Mutating a nanobody against Cas2

The target is the CRISPR-associated endoribonuclease Cas2 from Alphaproteobacteria: MALFVISYDLHNQRDYPRIWQRLEELGAAKLLESLWLLDINNSTTEVRDHLKSYIDQDDSLAVIELKQGSMWATVRAMPNGINWLKQHLRS

The starting binder is a nanobody, numbered sequentially along its chain: QVQLVESGGGLVQAGGSLRLSCAASGRGFRYYAMGWFRQAPGKEREFVAAIFVNGRTTYYADSVKGRFTISRDNAKNTVYLQMNSLKPEDTAVYYCAAIGLLGDPRDPGLAAYWGQGTQVTVSS

This is the structural model for those sequences.
Amino acid sequence: MALFVISYDLHNQRDYPRIWQRLEELGAAKLLESLWLLDINNSTTEVRDHLKSYIDQDDSLAVIELKQGSMWATVRAMPNGINWLKQHLRS
Amino acid sequence: QVQLVESGGGLVQAGGSLRLSCAASGRGFRYYAMGWFRQAPGKEREFVAAIFVNGRTTYYADSVKGRFTISRDNAKNTVYLQMNSLKPEDTAVYYCAAIGLLGDPRDPGLAAYWGQGTQVTVSS
């Protein structure tokens, strides 16, 4: 089990991003417009390499592992992301 | 380590319905996409349906679209295949499979775990 923060910068915001559907398929929770939280049993680099194929060549992607016990705080974040934080990173 | 046990197979007349269940035991059911595959005598195992952990995203083989519905109950660690309007060509052994979330759940070569299978026989 590993917990990740995933964020991206997409060049073309007019299309439905392929990465959105893929993150939903993986069970990720959206916290902000371009920031998602994921619980998966793969390495950081496996997750990055997989998600890379769902963005364009001029797009950017970051995958950062969260540790158990990481603290968090939000302002006006999306409910599914807040629920994910409560379930996985209890404070 | 996930163990998969299928149930619900049997003999049914054409046009009938059948509901298959796949109970998963062990750790990590939520780390797998779940799929149903089938193998008729003399044929290769073929993809039938898959469902992702979100419980909403599904894929179906063209031959079963509109007739079969896959669903999952994460609280019970169980995957279902509702089969309606059954045809003789649906006769096969049906297998439940667990596929890693980064894999393609339509590819039987990527399944990490298989059930033992359950026979479905559709008589004309």

All structures and binding effects described here are calculated predictions, and none has been measured.

Trial 1 combines R30P in CDR1 with N54I and T57N in CDR2, and gives a far poorer predicted binder. In the starting design, Arg30 forms a salt bridge with target Asp39, Asn54 hydrogen-bonds to the backbone of target Glu24, and Thr57 rests against target Glu25. The variant cannot be placed reliably. Proline has no charge and isoleucine no polar side chain, so both polar links are presumably lost.

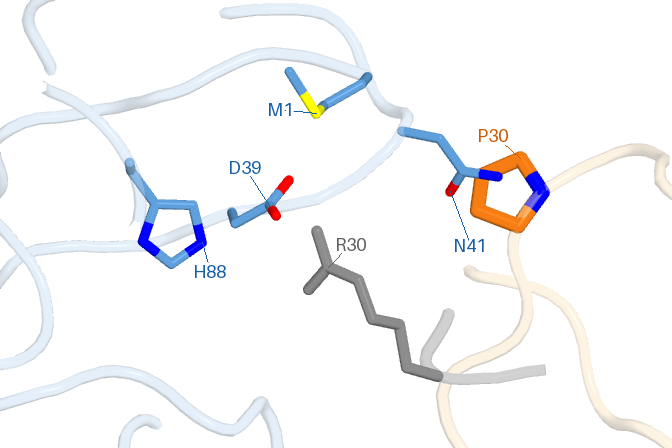
R30P overlaid on the earlier pose, with the old side chain gray, the new one orange, and target Met1, Asp39, Asn41 and His88 blue. These views use one predicted model apiece and draw its polar contacts as dashes; a bond that most other predictions lack is treated as absent in the text.

Trial 2, Y31N with L102E, is predicted to be very damaging. Binder Tyr31 lies against target Met1, Asp39, Ile40 and Asn41 and hydrogen-bonds to Asp39. Leu102, in CDR3, nestles among target Leu26, Ile40, Asn42, Glu46 and His50. No dependable complex emerges, perhaps because asparagine covers less surface than the ring and glutamate brings like charge toward Glu46.

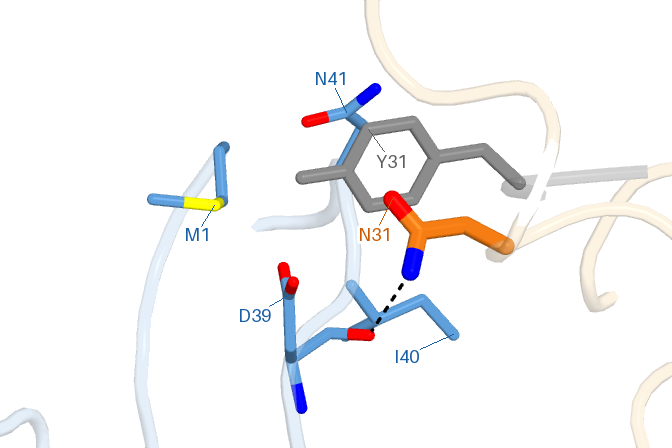
Y31N beside target Met1, Asp39, Ile40 and Asn41.

Trial 3 makes R30P, V53I and T57V, and is strongly disfavored by the calculation. Binder Val53 normally touches target Leu26, and the variant's position is uncertain. The CDR2 mutations are chemically modest, so suspicion falls on the proline shared with trial 1, although nothing isolates it.

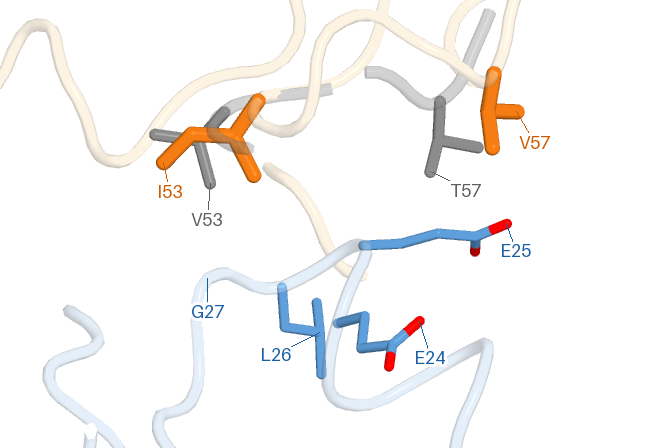
V53I and T57V near target Glu24, Glu25, Leu26 and Gly27.

Trial 4 pairs A33N in CDR1 with G103N in CDR3, and is superior by the score. Binder Asn33 grazes target Glu25, where alanine made no lasting contact, while Asn103 gives up glycine's faint touch on target Arg22. These small shifts do not explain the gain. The variant becomes the incumbent, the design on which further mutations are made.

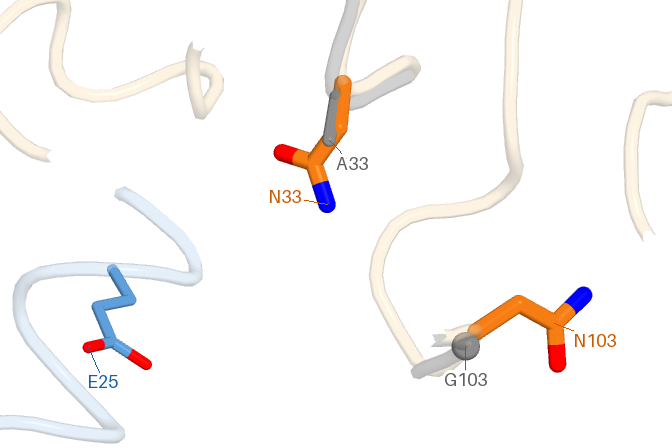
A33N and G103N, with target Glu25.

In trial 5, T57R and L101I are predicted to be very harmful. The incumbent's Leu101 hydrogen-bonds through its backbone to target Arg22 and leans on target Ile40. Isoleucine branches closer to the backbone, and arginine is much longer than the threonine beside target Glu25. Either might fit badly, but the model yields no trustworthy arrangement to inspect.

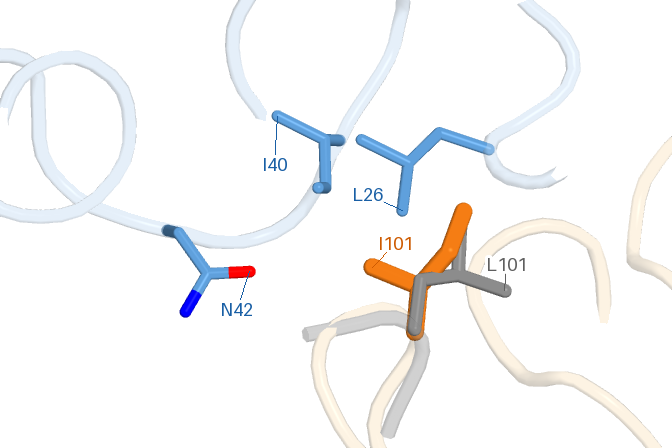
L101I near target Leu26, Ile40 and Asn42.

Trial 6, with Y31F and N54G, is far inferior by the score and leaves the docking unresolved. Phenylalanine keeps the ring of binder Tyr31 but lacks the hydroxyl that probably bonds to target Asp39. Glycine removes the side chain that meets target Glu24. Polar anchoring may therefore matter at one or both sites.

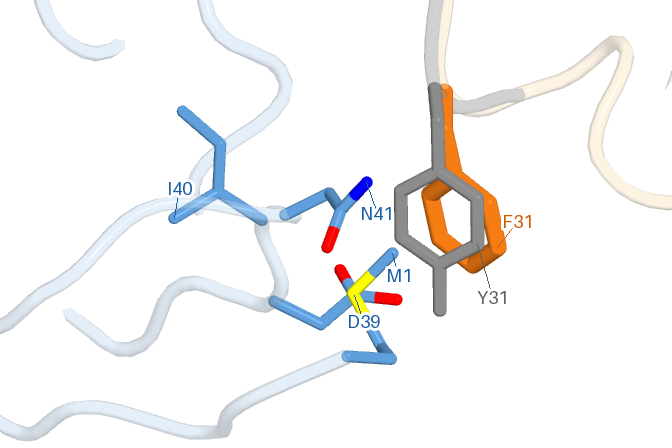
Y31F against target Met1, Asp39, Ile40 and Asn41.

Trial 7 introduces N103K, G109S and A112D in CDR3, and produces a better predicted binder. None of these positions holds a persistent contact with the target before or after. An effect on loop shape or overall electrostatics is conceivable, but the contacts offer no explanation. All three mutations join the incumbent.

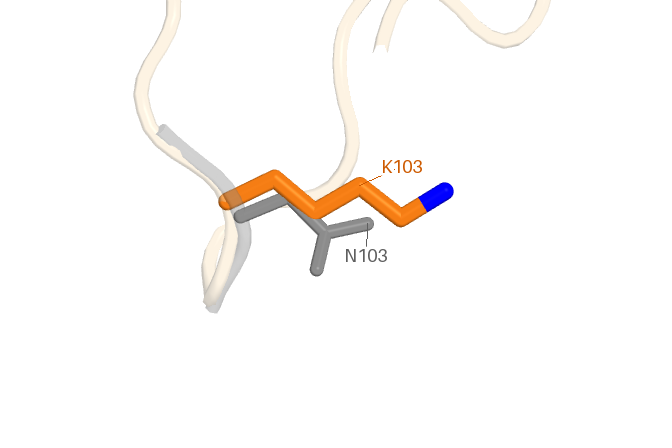
N103K, with no target residue near enough to draw.

The mutations of trial 8, Y31W, Y59K and L102N, are heavily disfavored by the calculation. Binder Tyr59, in CDR2, began with a hydrogen bond to target Glu25 but by now only brushes it. The variant finds no settled position. Tryptophan enlarges a well-engaged ring, and asparagine puts a polar group where Leu102 meets target Leu26 and Ile40, which seems a poor chemical match.

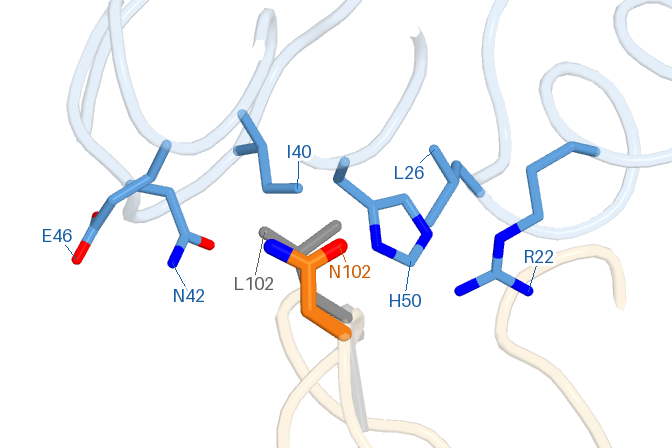
L102N overlaid on the earlier pose, among target Arg22, Leu26, Ile40, Asn42, Glu46 and His50.

Trial 9 brings together R30Y, F52N and L101Y, and is predicted to be severely damaging. It removes the binder's charge opposite target Asp39, the CDR2 ring lying on target Glu25, and the leucine next to target Ile40. With no reliable structure, lost packing at 52 and crowding at 101 remain only plausible causes.

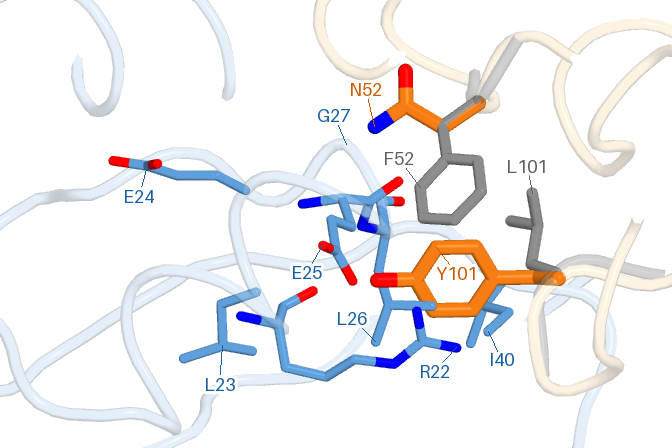
L101Y and F52N overlaid on the earlier pose, near target Arg22 through Gly27 and Ile40.

Trial 10, N54F plus L101Q, makes a much poorer predicted binder whose placement is unclear. Phenylalanine cannot offer asparagine's side-chain hydrogen bond to the backbone of target Glu24, while glutamine sets an amide beside the nonpolar target Ile40. Each arguably reverses the chemistry its site suits.

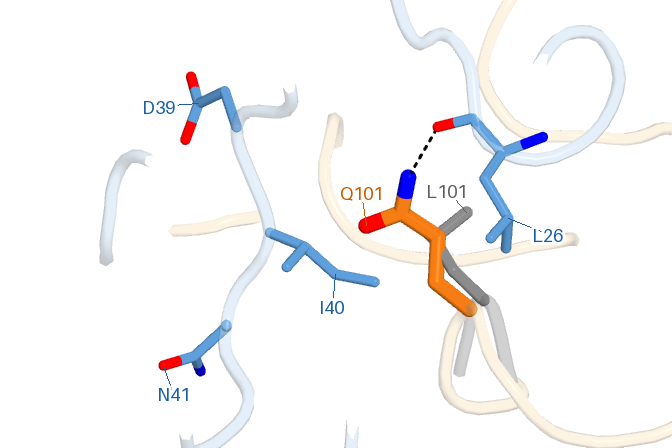
L101Q near target Leu26, Asp39, Ile40 and Asn41.

Trial 11 applies N33S, S109G and D112A, and is inferior by the score. Binder Ser33 loses the light touch on target Glu25, and the two CDR3 positions, back at their original residues, still make no lasting contact. At least one of Asn33, Ser109 and Asp112 apparently helps, for reasons the contacts barely address.

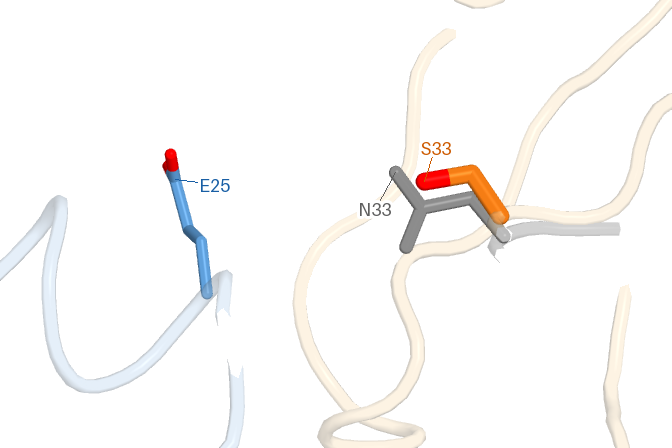
N33S, with target Glu25.

Trial 12 consists of V53H, L101E and L102V, and is predicted to be highly harmful. It alters the binder side chains that meet target Leu26 and Ile40, and no credible binding mode results. Histidine and glutamate add polarity against this greasy patch, and valine may be too short to reach all of Leu102's partners.

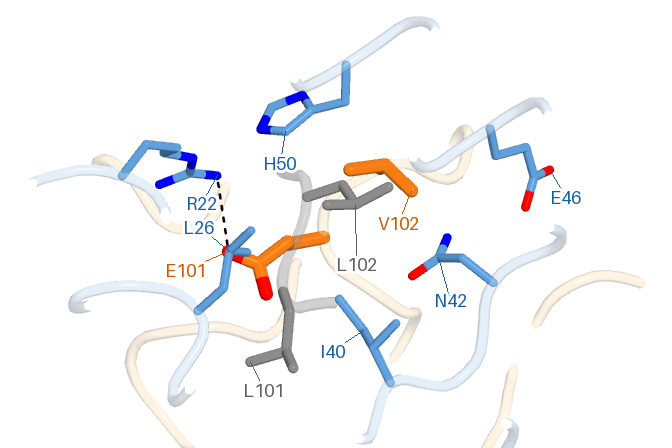
L102V and L101E near target Arg22, Leu26, Ile40, Asn42, Glu46 and His50.

For trial 13 the mutations are R30T, F52S and N54V, which the calculation strongly disfavors. The binder gives up its charge facing target Asp39, its ring on target Glu25 and its amide at target Glu24. The resulting complex is too uncertain to show which loss matters.

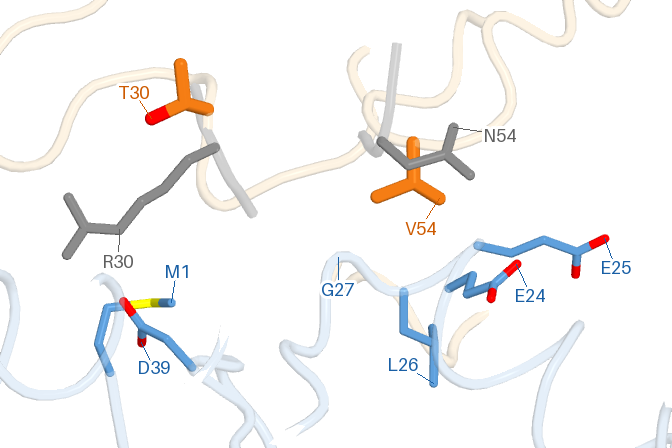
N54V and R30T near target Met1, Glu24 through Gly27, and Asp39.

Trial 14 makes F52I, T57S and L101V, and is much inferior by the score. Binder Ile52 still meets target Glu25, though Ser57 only skims it. Val101 keeps the backbone bond to target Arg22 and touches Leu26 as well as Ile40, while binder Asn54 shifts its packing from target Glu24 to Glu25. The contacts largely survive and do not account for so large a drop.

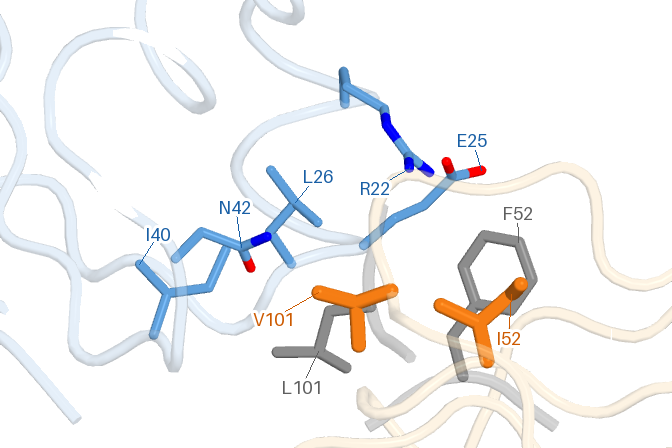
L101V and F52I near target Arg22, Glu25, Leu26, Ile40 and Asn42.

Trial 15, combining R30T, Y59A and L101A, is predicted to be advantageous and becomes the incumbent. Binder Thr30 loses the salt bridge to target Asp39, and Ala59 no longer reaches target Glu25. Ala101 retains both the backbone bond to target Arg22 and the contact with Ile40. Meanwhile binder Arg56, in CDR2, forms a salt bridge with target Glu24, and Asn54 settles against Glu25. The smaller side chains may let the binder seat differently, though no single mutation can take the credit. Arg30 is evidently dispensable here, so its loss may not be what hurt the earlier variants.

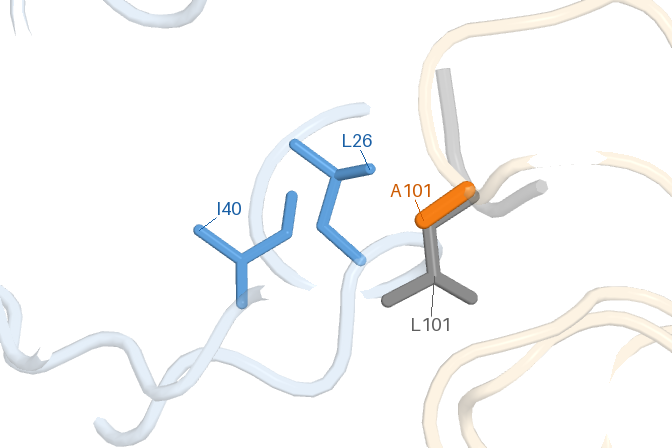
L101A beside target Leu26 and Ile40.

In trial 16, N54Q, T57S and A101D give a far poorer predicted binder. Binder Gln54 bonds to the backbone of target Asp39 instead of Glu24, and Arg56 trades its salt bridge for packing and a backbone hydrogen bond at target Gly27. Ser57 lies more firmly on target Glu25. Asp101 keeps alanine's contacts but places a charge beside target Ile40. That mismatch and the rearranged CDR2 contacts are both possible causes.

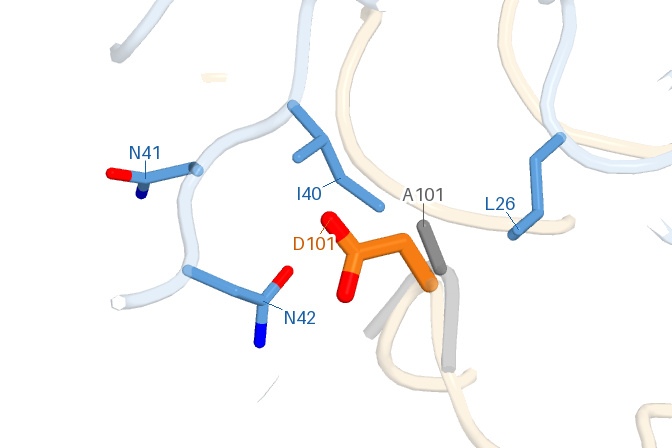
A101D near target Leu26, Ile40, Asn41 and Asn42.

Trial 17, with Y31W, F52M and L102M, is predicted to be harmful. Binder Trp31 still hydrogen-bonds to target Asp39 but loses Ile40, Met52 stays on target Glu25, and Met102 keeps leucine's partners except target Leu26. The salt bridge from binder Arg56 also disappears. Keeping large, mostly nonpolar side chains may preserve the binding mode while loosening the fit.

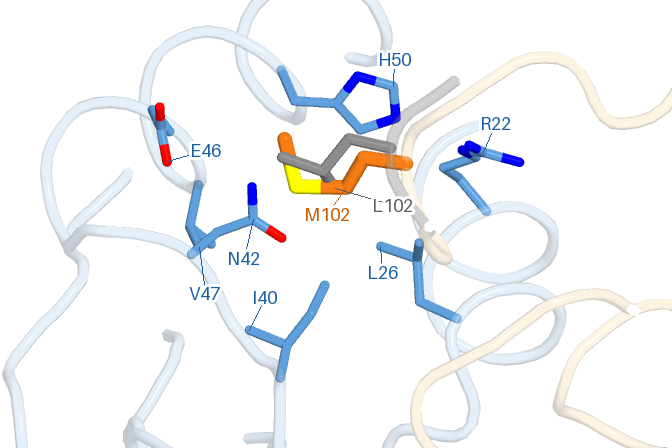
L102M among target Arg22, Leu26, Ile40, Asn42, Glu46, Val47 and His50.

Trial 18 introduces Y31F, A101P and L102P, and is predicted to be very damaging. The binder again loses the hydroxyl facing target Asp39, and no convincing complex forms. Consecutive prolines restrict the backbone, which could disturb Ala101's bond to target Arg22 as well as removing Leu102's packing.

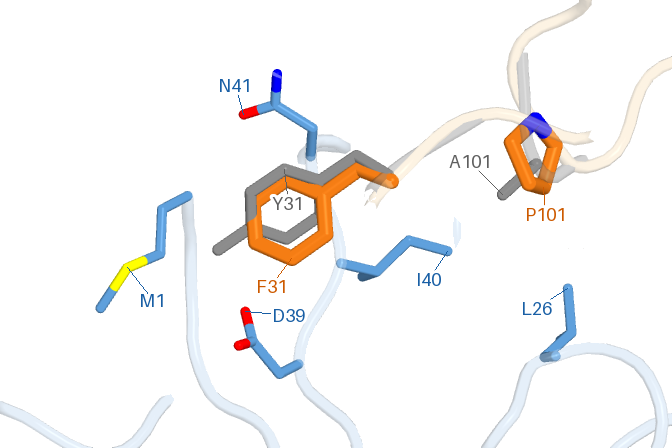
Y31F and A101P overlaid on the earlier pose, near target Met1, Leu26, Asp39, Ile40 and Asn41.

Trial 19 pairs V53N with N54R, and is sharply disfavored by the calculation. Asparagine puts a polar group where binder Val53 touches target Leu26. Arginine might seem suited to target Glu24 and Glu25, but it may be too long to reproduce Asn54's bond to the backbone. The variant has no dependable placement to test either idea.

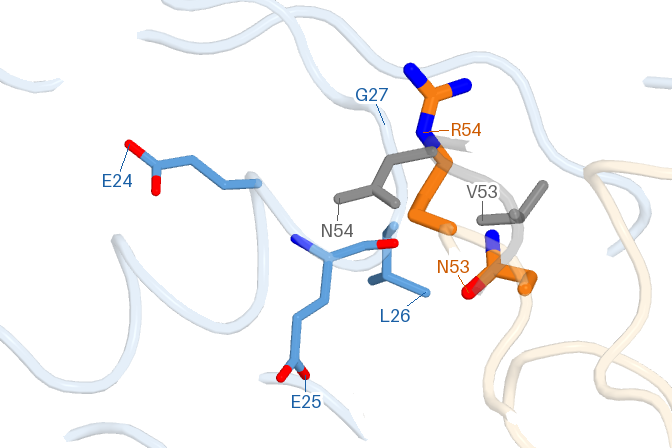
N54R and V53N near target Glu24, Glu25, Leu26 and Gly27.

The best design is the incumbent from trial 15, a far better predicted binder than the start, with a confidently modelled interface. It carries R30T, A33N, Y59A, L101A, N103K, G109S and A112D.

Its sequence is: QVQLVESGGGLVQAGGSLRLSCAASGRGFTYYNMGWFRQAPGKEREFVAAIFVNGRTTAYADSVKGRFTISRDNAKNTVYLQMNSLKPEDTAVYYCAAIGALKDPRDPSLADYWGQGTQVTVSS

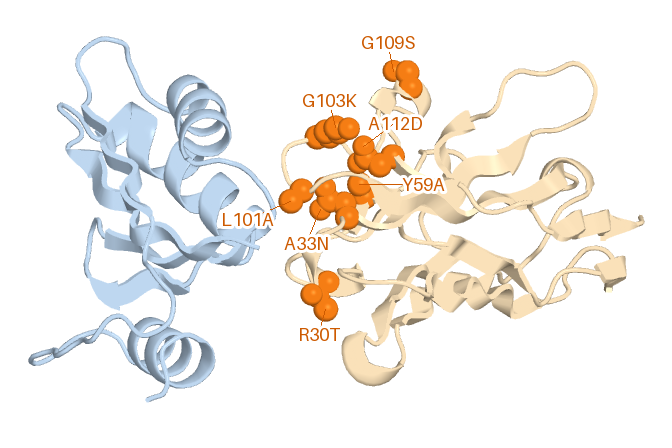
The final complex, with the target pale blue, the binder pale orange and the mutated side chains as orange spheres.

The predictions favor a binder that covers the target's nonpolar Leu26 and Ile40 and makes well-placed polar bonds around them. In CDR1, that means the ring and hydroxyl of Tyr31 at target Asp39 and its neighbors. In CDR2, it means aromatic Phe52 on target Glu25, compact nonpolar Val53 on Leu26, the short amide of Asn54 at the Glu24 backbone, and positive Arg56 paired with Glu24. In CDR3, a small alanine suffices at 101, where the backbone makes the bond to target Arg22, while Leu102 supplies broad nonpolar packing from target Leu26 and Ile40 to Glu46 and His50.

The calculations disfavor variants with polar or charged groups at binder positions 53, 101 and 102, or prolines in the contact loops. Every variant that replaces Tyr31, Phe52, Val53, Asn54, Thr57 or Leu102 also fares worse, although mutations always come in groups, so each individual preference is an inference. The predicted gains come from changing residues with little or no target contact and from trimming side chains at 30, 59 and 101, while leaving the rest of the interface in place.